# Designing a minibinder against a Burkholderiales transcriptional regulator

A phenylalanine, the only aromatic residue in this site, sits on a strand among charged and small nonpolar neighbours. It belongs to a transcriptional regulator from Burkholderiales, the target of a 64-residue minibinder. Every structure here is predicted, and every binding verdict is computed from those structures rather than measured.

Target sequence: MQAPANGPSSGGLPDLYAEPGHLIRRAHQTAVAVFYEVQGRQVTPVQYAILRALFEHPGIDQVTLAGLVDLDTSTAADIAVRLEQKGWIVRERLPRRQRSLFLTEDGRGVLLAMLQRADAMSRQLLQPLEADEQAELMRLLRKFLRWPSQTEAALRDNP

Starting binder: MRRVARVFRRLLRRYGLAELARMIRTLSEIASLQPGAEYSVGAYTFSYEEFLELRRLAEEAEAQ

Structure prediction before any mutation:
Amino acid sequence: MQAPANGPSSGGLPDLYAEPGHLIRRAHQTAVAVFYEVQGRQVTPVQYAILRALFEHPGIDQVTLAGLVDLDTSTAADIAVRLEQKGWIVRERLPRRQRSLFLTEDGRGVLLAMLQRADAMSRQLLQPLEADEQAELMRLLRKFLRWPSQTEAALRDNP
Amino acid sequence: MRRVARVFRRLLRRYGLAELARMIRTLSEIASLQPGAEYSVGAYTFSYEEFLELRRLAEEAEAQ
């Protein structure tokens, strides 16, 4: 609509709500709050994402896992150690290879229980929006994020 | 193999026999069990030979 020309506009400071980065940060905070409300606090959102990735792609290496969940490799490895200490994953390292990761039966059980609540979690998060607005938000988010990622696309090409 | 027996007792205490056996079974059923590989269970790392001994101890304990 209006753009200030190199000087202050007719009002005060620009509204923080006009900055997309701030809105995304608040949306993320809301999503995390909904996650903990629905799923409890024993599994973090990123741990959940890792468990899902291993459920869908058993035996992927740590580099591929990091790409799937959009983490640097050292952070993904640290979180994987924590999940291993919980007894939810086990690892194999072949000579001259990265470590491959597998869900245990107990890790699968934790994930399956959480998946039973995943629809409720999504509905609660998106509840303020009408159905057509929810569909449009999801479309725009995928476009903005360039989904699926290169890692996800590569795994789909090799089923 | 004194290390494997010591670690096995620690794993038993932490997870119990049933859960520990399921963790070991996951690797036995899915992994390429071969010399030169390493296997991690409960954040402990085992050589191929150590993993086979860990599995043997778990199987022995289950038979009790």

The binder's first helix meets target Gln85, its second lies across Val90, Phe102 and Thr104, and a loop and strand follow target Arg91 to Leu94. All mutations are in the binder. Each variant is compared with the reference, the best design so far.

## 1. S32P+A43G

Q: What is the expected effect of S32P+A43G on binding?

A: It is expected to diminish sharply. In the reference's loops, the Ser32 backbone hydrogen-bonds to target Glu92 and the Ala43 backbone to Glu84. The variant has no reliable placement. Proline lacks an amide hydrogen and restricts the backbone, which may disturb the first loop.

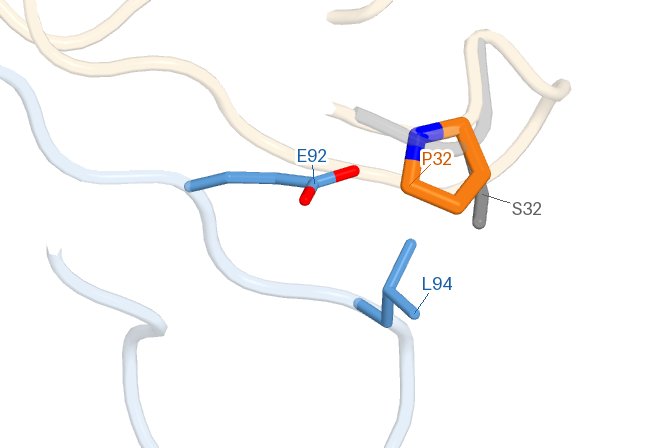
S32P near target Glu92 and Leu94, with the old side chain gray, the new one orange and target residues blue. Here and below, any dashes link polar atoms that lie close in one sampled model; the description keeps to bonds found in a majority of the models.

## 2. L27N+Q34H

Q: With L27N+Q34H, does the binder hold the target any differently?

A: Yes, its predicted hold is far weaker. Leu27, in the second helix, rests on target Val90, and loop residue Gln34 on Leu94. The variant's position is uncertain. Polar asparagine is plausibly a poor partner for valine, though histidine may contribute.

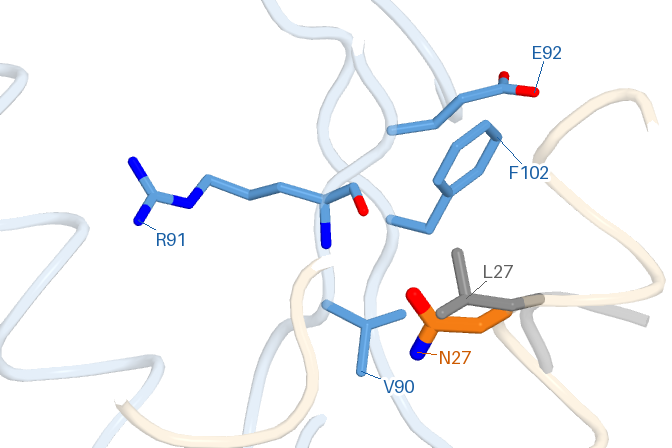
L27N overlaid on the reference pose, near target Val90 and Phe102.

## 3. A31R+S40W

Q: Does A31R+S40W weaken binding?

A: Yes, greatly, in the prediction. Loop residue Ala31 touches target Glu92, while strand residue Ser40 pairs backbones with Arg91. No convincing complex emerges, perhaps because these close approaches leave little room for large side chains.

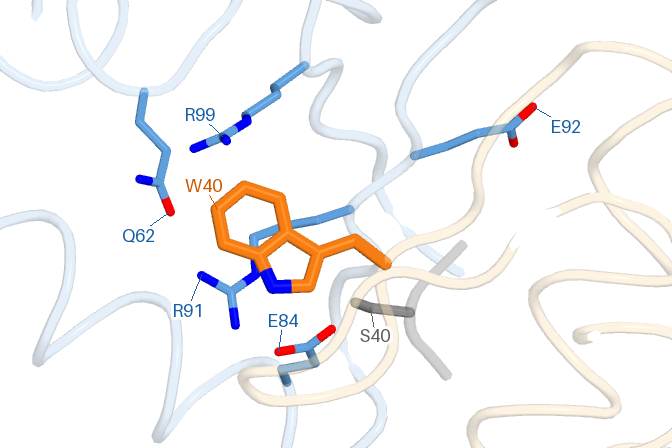
S40W near target Glu84, Arg91 and Arg99.

## 4. S40Y+V41H

Q: Is binding lost with S40Y+V41H?

A: Yes, computed binding declines steeply. Beside Ser40, Val41 grazes target Glu84 and Val90. The variant does not dock reliably; two rings may crowd the strand pairing.

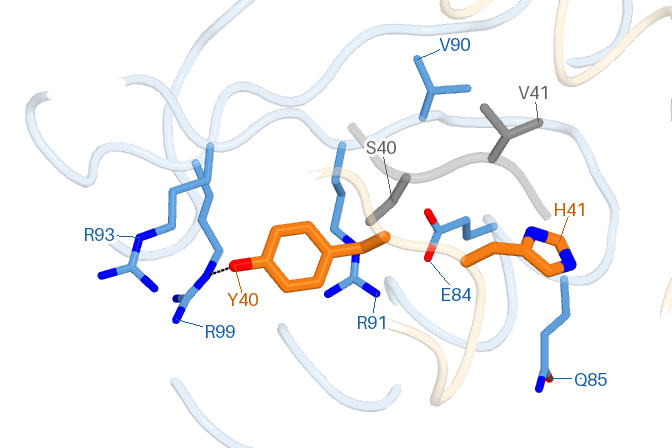
S40Y+V41H near target Glu84, Val90 and Arg91.

## 5. R25S+L27Q

Q: What should R25S+L27Q do to binding?

A: It is expected to diminish it greatly. Arg25, in the second helix, has no lasting target contact, while Leu27 covers target Val90. The new pose is unresolved. Another polar replacement for leucine suggests that Val90 prefers a nonpolar partner, though neither replacement is tested alone.

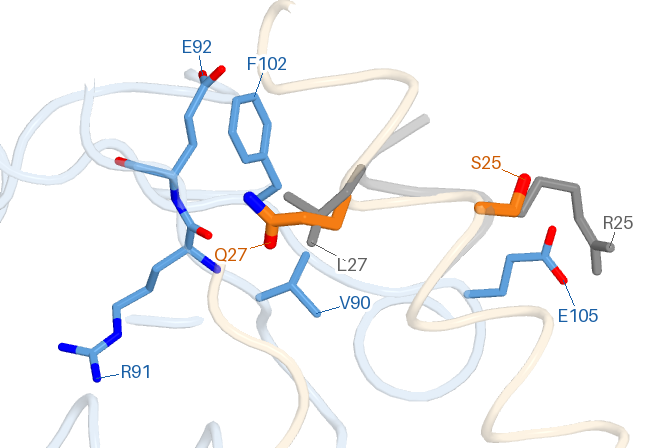
R25S+L27Q overlaid on the reference pose, near target Val90 and Glu105.

## 6. E19Y+G36M

Q: Does swapping in E19Y+G36M change the binder's hold?

A: Yes, the modelled hold is far poorer. Glu19, in the second helix, lies against like-charged target Asp106, and Gly36 brushes Pro95. Although tyrosine removes that repulsion, the variant finds no dependable pose. The loop may need glycine's flexibility.

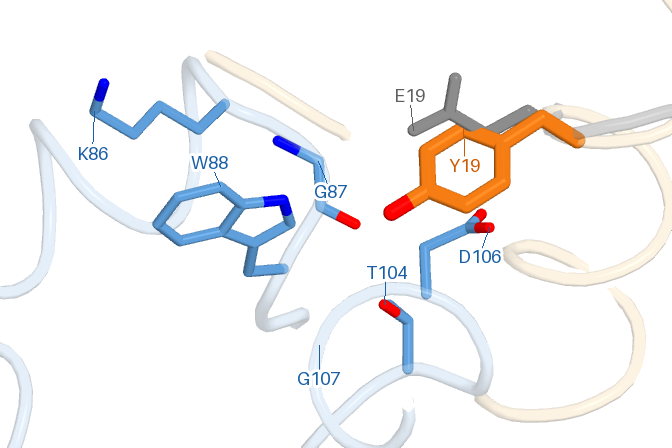
E19Y overlaid on the reference pose, near target Lys86 and Asp106.

## 7. R25N+Q34G

Q: Does R25N+Q34G weaken binding?

A: Yes, the predicted loss is large, and the placement unclear. Glycine removes the Gln34 side chain that leans on target Leu94 and may loosen the loop. Arg25 has no regular partner, so contacts cannot explain any part it plays.

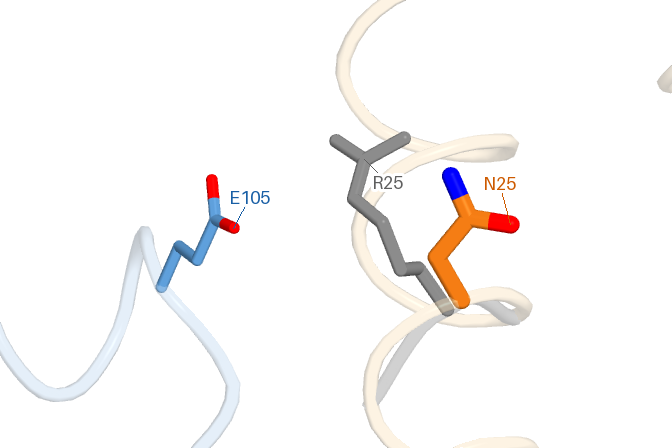
R25N overlaid on the reference pose, near target Glu105.

## 8. R14K+G42K

Q: Is binding lost with R14K+G42K?

A: Yes, it is predicted to fall sharply. Arg14, in the first helix, hydrogen-bonds to the backbone of target Gln85, and Gly42 skims Glu84. No trustworthy pose results. Lysine could complement that glutamate, but the loop may require a shape that favors glycine.

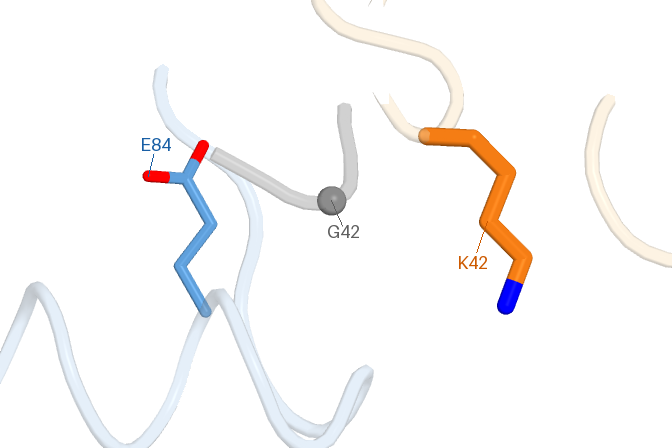
G42K near target Glu84.

## 9. A37F+A43T

Q: How is A37F+A43T expected to affect binding?

A: It is expected to diminish it severely. These loop alanines nestle against target Leu94 and Gln85, respectively. The variant cannot be placed with confidence, possibly because a ring or a branched side chain overfills the space.

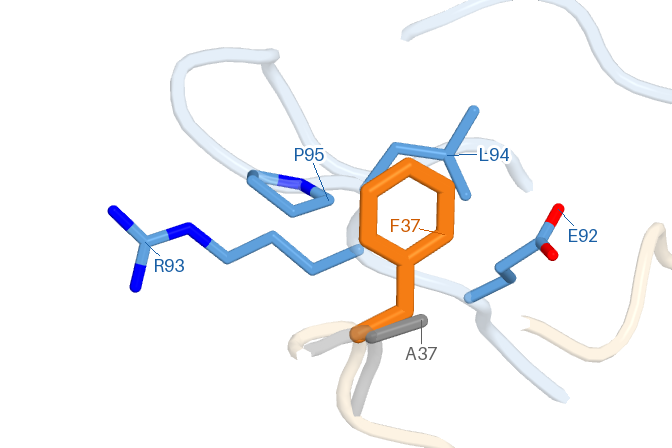
A37F overlaid on the reference pose, near target Leu94 and Pro95.

## 10. E19R+Y39Q

Q: Does the E19R+Y39Q binder hold on any differently?

A: Yes, it loses much of its predicted hold, and its pose is doubtful. Arginine at 19 should suit target Asp106, but glutamine removes the Tyr39 ring that lies against Glu92. That loss may outweigh any charge benefit.

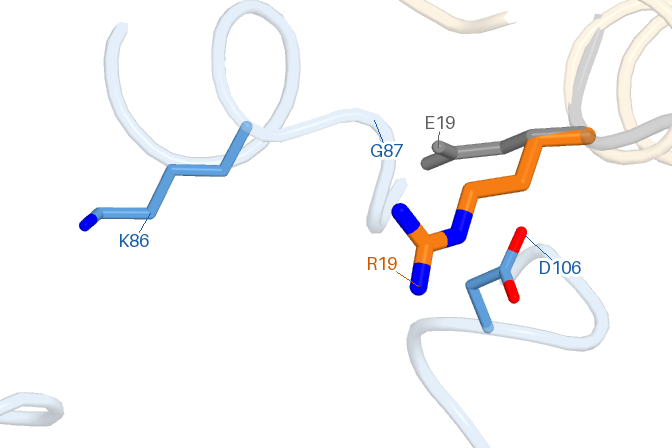
E19R overlaid on the reference pose, near target Lys86 and Asp106.

## 11. M23Y+R25M

Q: Does M23Y+R25M weaken binding?

A: Yes, by a wide computed margin. Met23, in the second helix, fits against target Gly87 and Thr104, while Arg25 makes no consistent contact. The variant settles into no clear arrangement; a rigid ring may fit worse than flexible methionine.

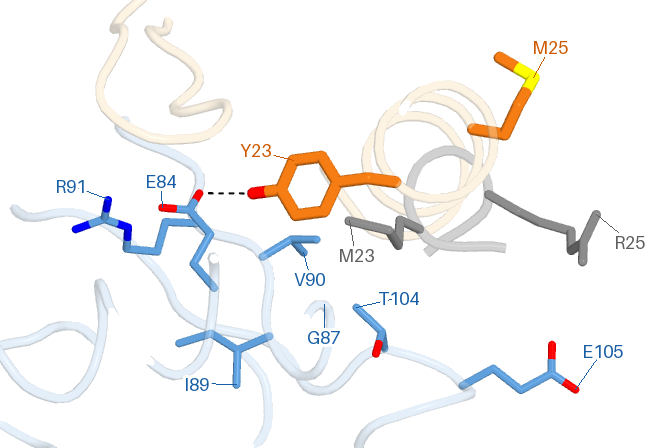
M23Y+R25M near target Gly87, Thr104 and Glu105.

## 12. A37V+E38L

Q: Is binding lost with A37V+E38L?

A: Yes, modelled binding drops heavily. Ala37 touches target Leu94, and strand residue Glu38 pairs backbones with Arg93. The new complex is uncertain. Valine adds bulk and leucine removes a charge complementary to arginine, so either could be responsible.

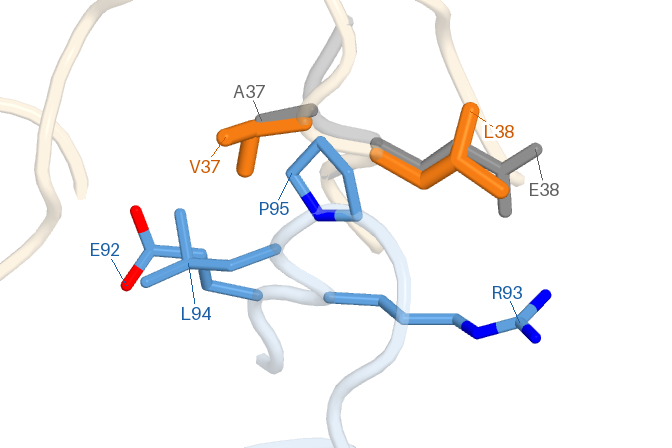
A37V+E38L overlaid on the reference pose, near target Arg93 and Leu94.

## 13. S28T+I30M

Q: What is the expected effect of S28T+I30M?

A: It is expected to enhance binding greatly. Both positions lie in the second helix. Ile30 touches target Phe102, whereas the longer Met30 also reaches Pro58. Neither serine nor threonine at 28 steadily contacts the target, so methionine is the likelier cause, though it is not tested alone.

Nearby, the Leu33 backbone and Tyr39 gain hydrogen bonds to target Glu92, while Arg22 loses its salt bridge to Glu105. This variant becomes the reference.

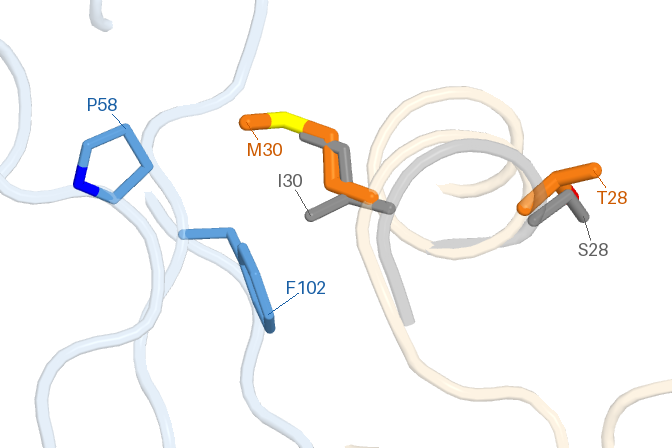
S28T+I30M with target Pro58 and Phe102.

## 14. R22K+M23K

Q: With R22K+M23K, does the hold change?

A: Yes, it is predicted to loosen greatly. In the second helix, Arg22 forms a salt bridge with target Asp106; Lys22 pairs with Glu105 instead. Lys23 keeps methionine's contacts and hydrogen-bonds to the Gly87 backbone.

Binder Tyr15 and Val41 gain hydrogen bonds to target Glu84, but Arg14 loses its bond to Gln85, and Tyr15 no longer rests on that residue. The new bonds may not repay this shift and the cost of partly burying a charge.

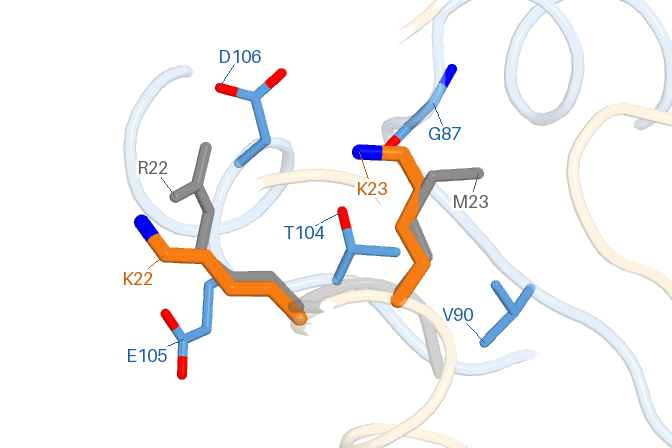
R22K+M23K near target Gly87, Thr104, Glu105 and Asp106.

## 15. Y39D+S40Y

Q: Does Y39D+S40Y weaken binding?

A: Yes, drastically, according to the prediction. Tyr39 now hydrogen-bonds to target Glu92, and Ser40 to Glu84 as well as the Arg91 backbone. No credible pose remains. Aspartate would likely repel Glu92, and a ring at 40 again accompanies a large loss.

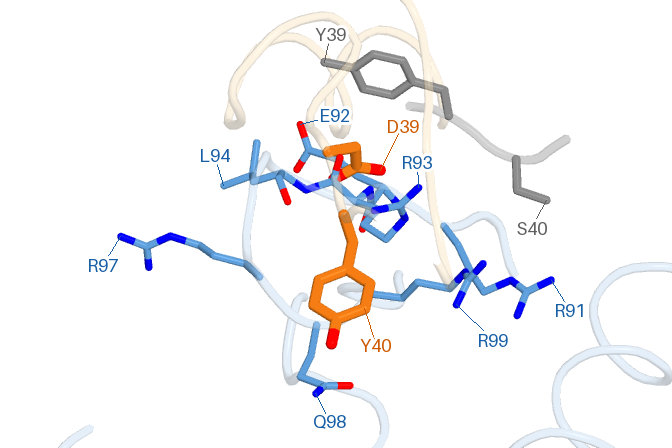
Y39D+S40Y overlaid on the reference pose, near target Arg91 and Glu92.

## 16. R14K+A37S

Q: Is binding lost with R14K+A37S?

A: No, predicted binding is about the same, and the reference stays. Lys14 keeps the hydrogen bond to target Gln85, though not the packing, and small Ser37 still touches Leu94. Glu38's packing on target Arg93 and Tyr39's bond to Glu92 disappear. Tolerance of R14K here points toward G42K in variant 8, although the references differ.

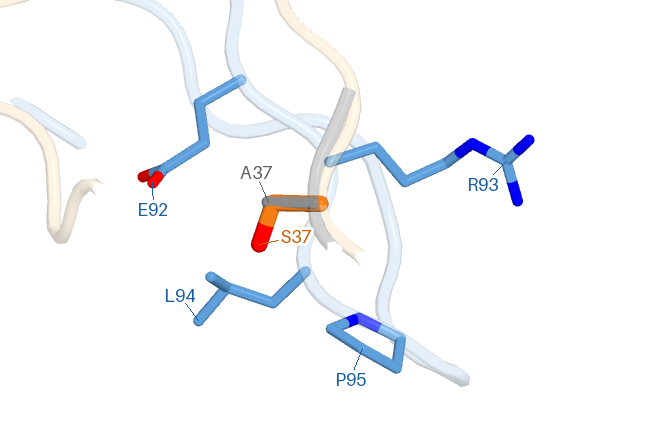
A37S near target Leu94 and Pro95.

## 17. L11Q+A43G

Q: What should L11Q+A43G do to binding?

A: It is expected to enhance it. Position 11, in the first helix, has no steady target contact either way. Ala43 now only grazes target Glu84 and Gln85, whereas the Gly43 backbone hydrogen-bonds to Glu84. Binder Val41 gains packing on Val90, while Glu38 loses its packing on Arg93.

Glycine may let the loop settle closer, though L11Q could also contribute. A43G also appears in variant 1, which casts suspicion on S32P there. Both mutations are kept.

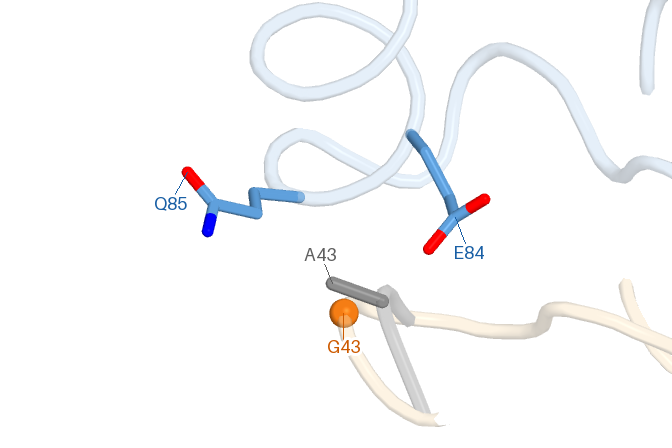
A43G with target Glu84 and Gln85.

## What this target wants

The best design carries L11Q+S28T+I30M+A43G. It is predicted to bind far better than the start, with a confidently modelled interface.

Final binder: MRRVARVFRRQLRRYGLAELARMIRTLTEMASLQPGAEYSVGGYTFSYEEFLELRRLAEEAEAQ

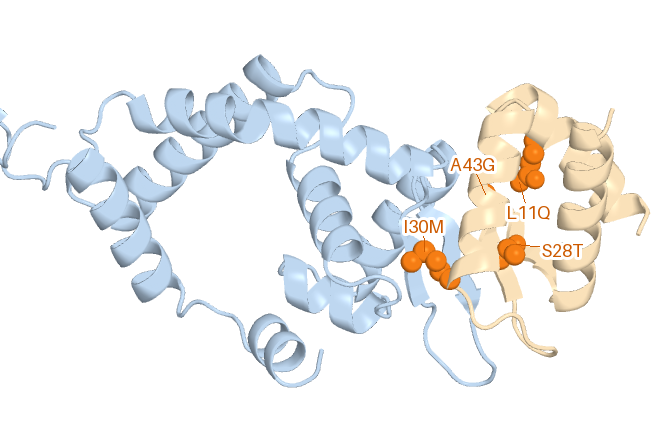
The final complex, with the target pale blue, the binder pale orange and the changed side chains as orange spheres.

The predictions favor a largely nonpolar helix face: Met23 against target Gly87 and Thr104, Thr26 and Leu27 on Val90, and Met30 reaching Pro58 and Phe102. At the edges, they favor arginine or lysine at 14 and Tyr15 bonding to the target's Gln85 backbone, with Arg22 and Arg25 pairing with Asp106 and Glu105.

They also favor preserving the backbone bonds from binder positions 32 and 33 to target Glu92, 38 to Arg93, 40 to Arg91, and 43 to Glu84. That stretch appears to suit Gln34 against Leu94, Tyr39 against Glu92, small residues at 37 and 40, and glycine at 36, 42 and 43.

The predictions argue against polar residues at 27, lysine or tyrosine at 23, proline at 32, losing the ring at 39, and bulk at 37 or 40. Because every variant pairs two mutations, each preference remains an inference.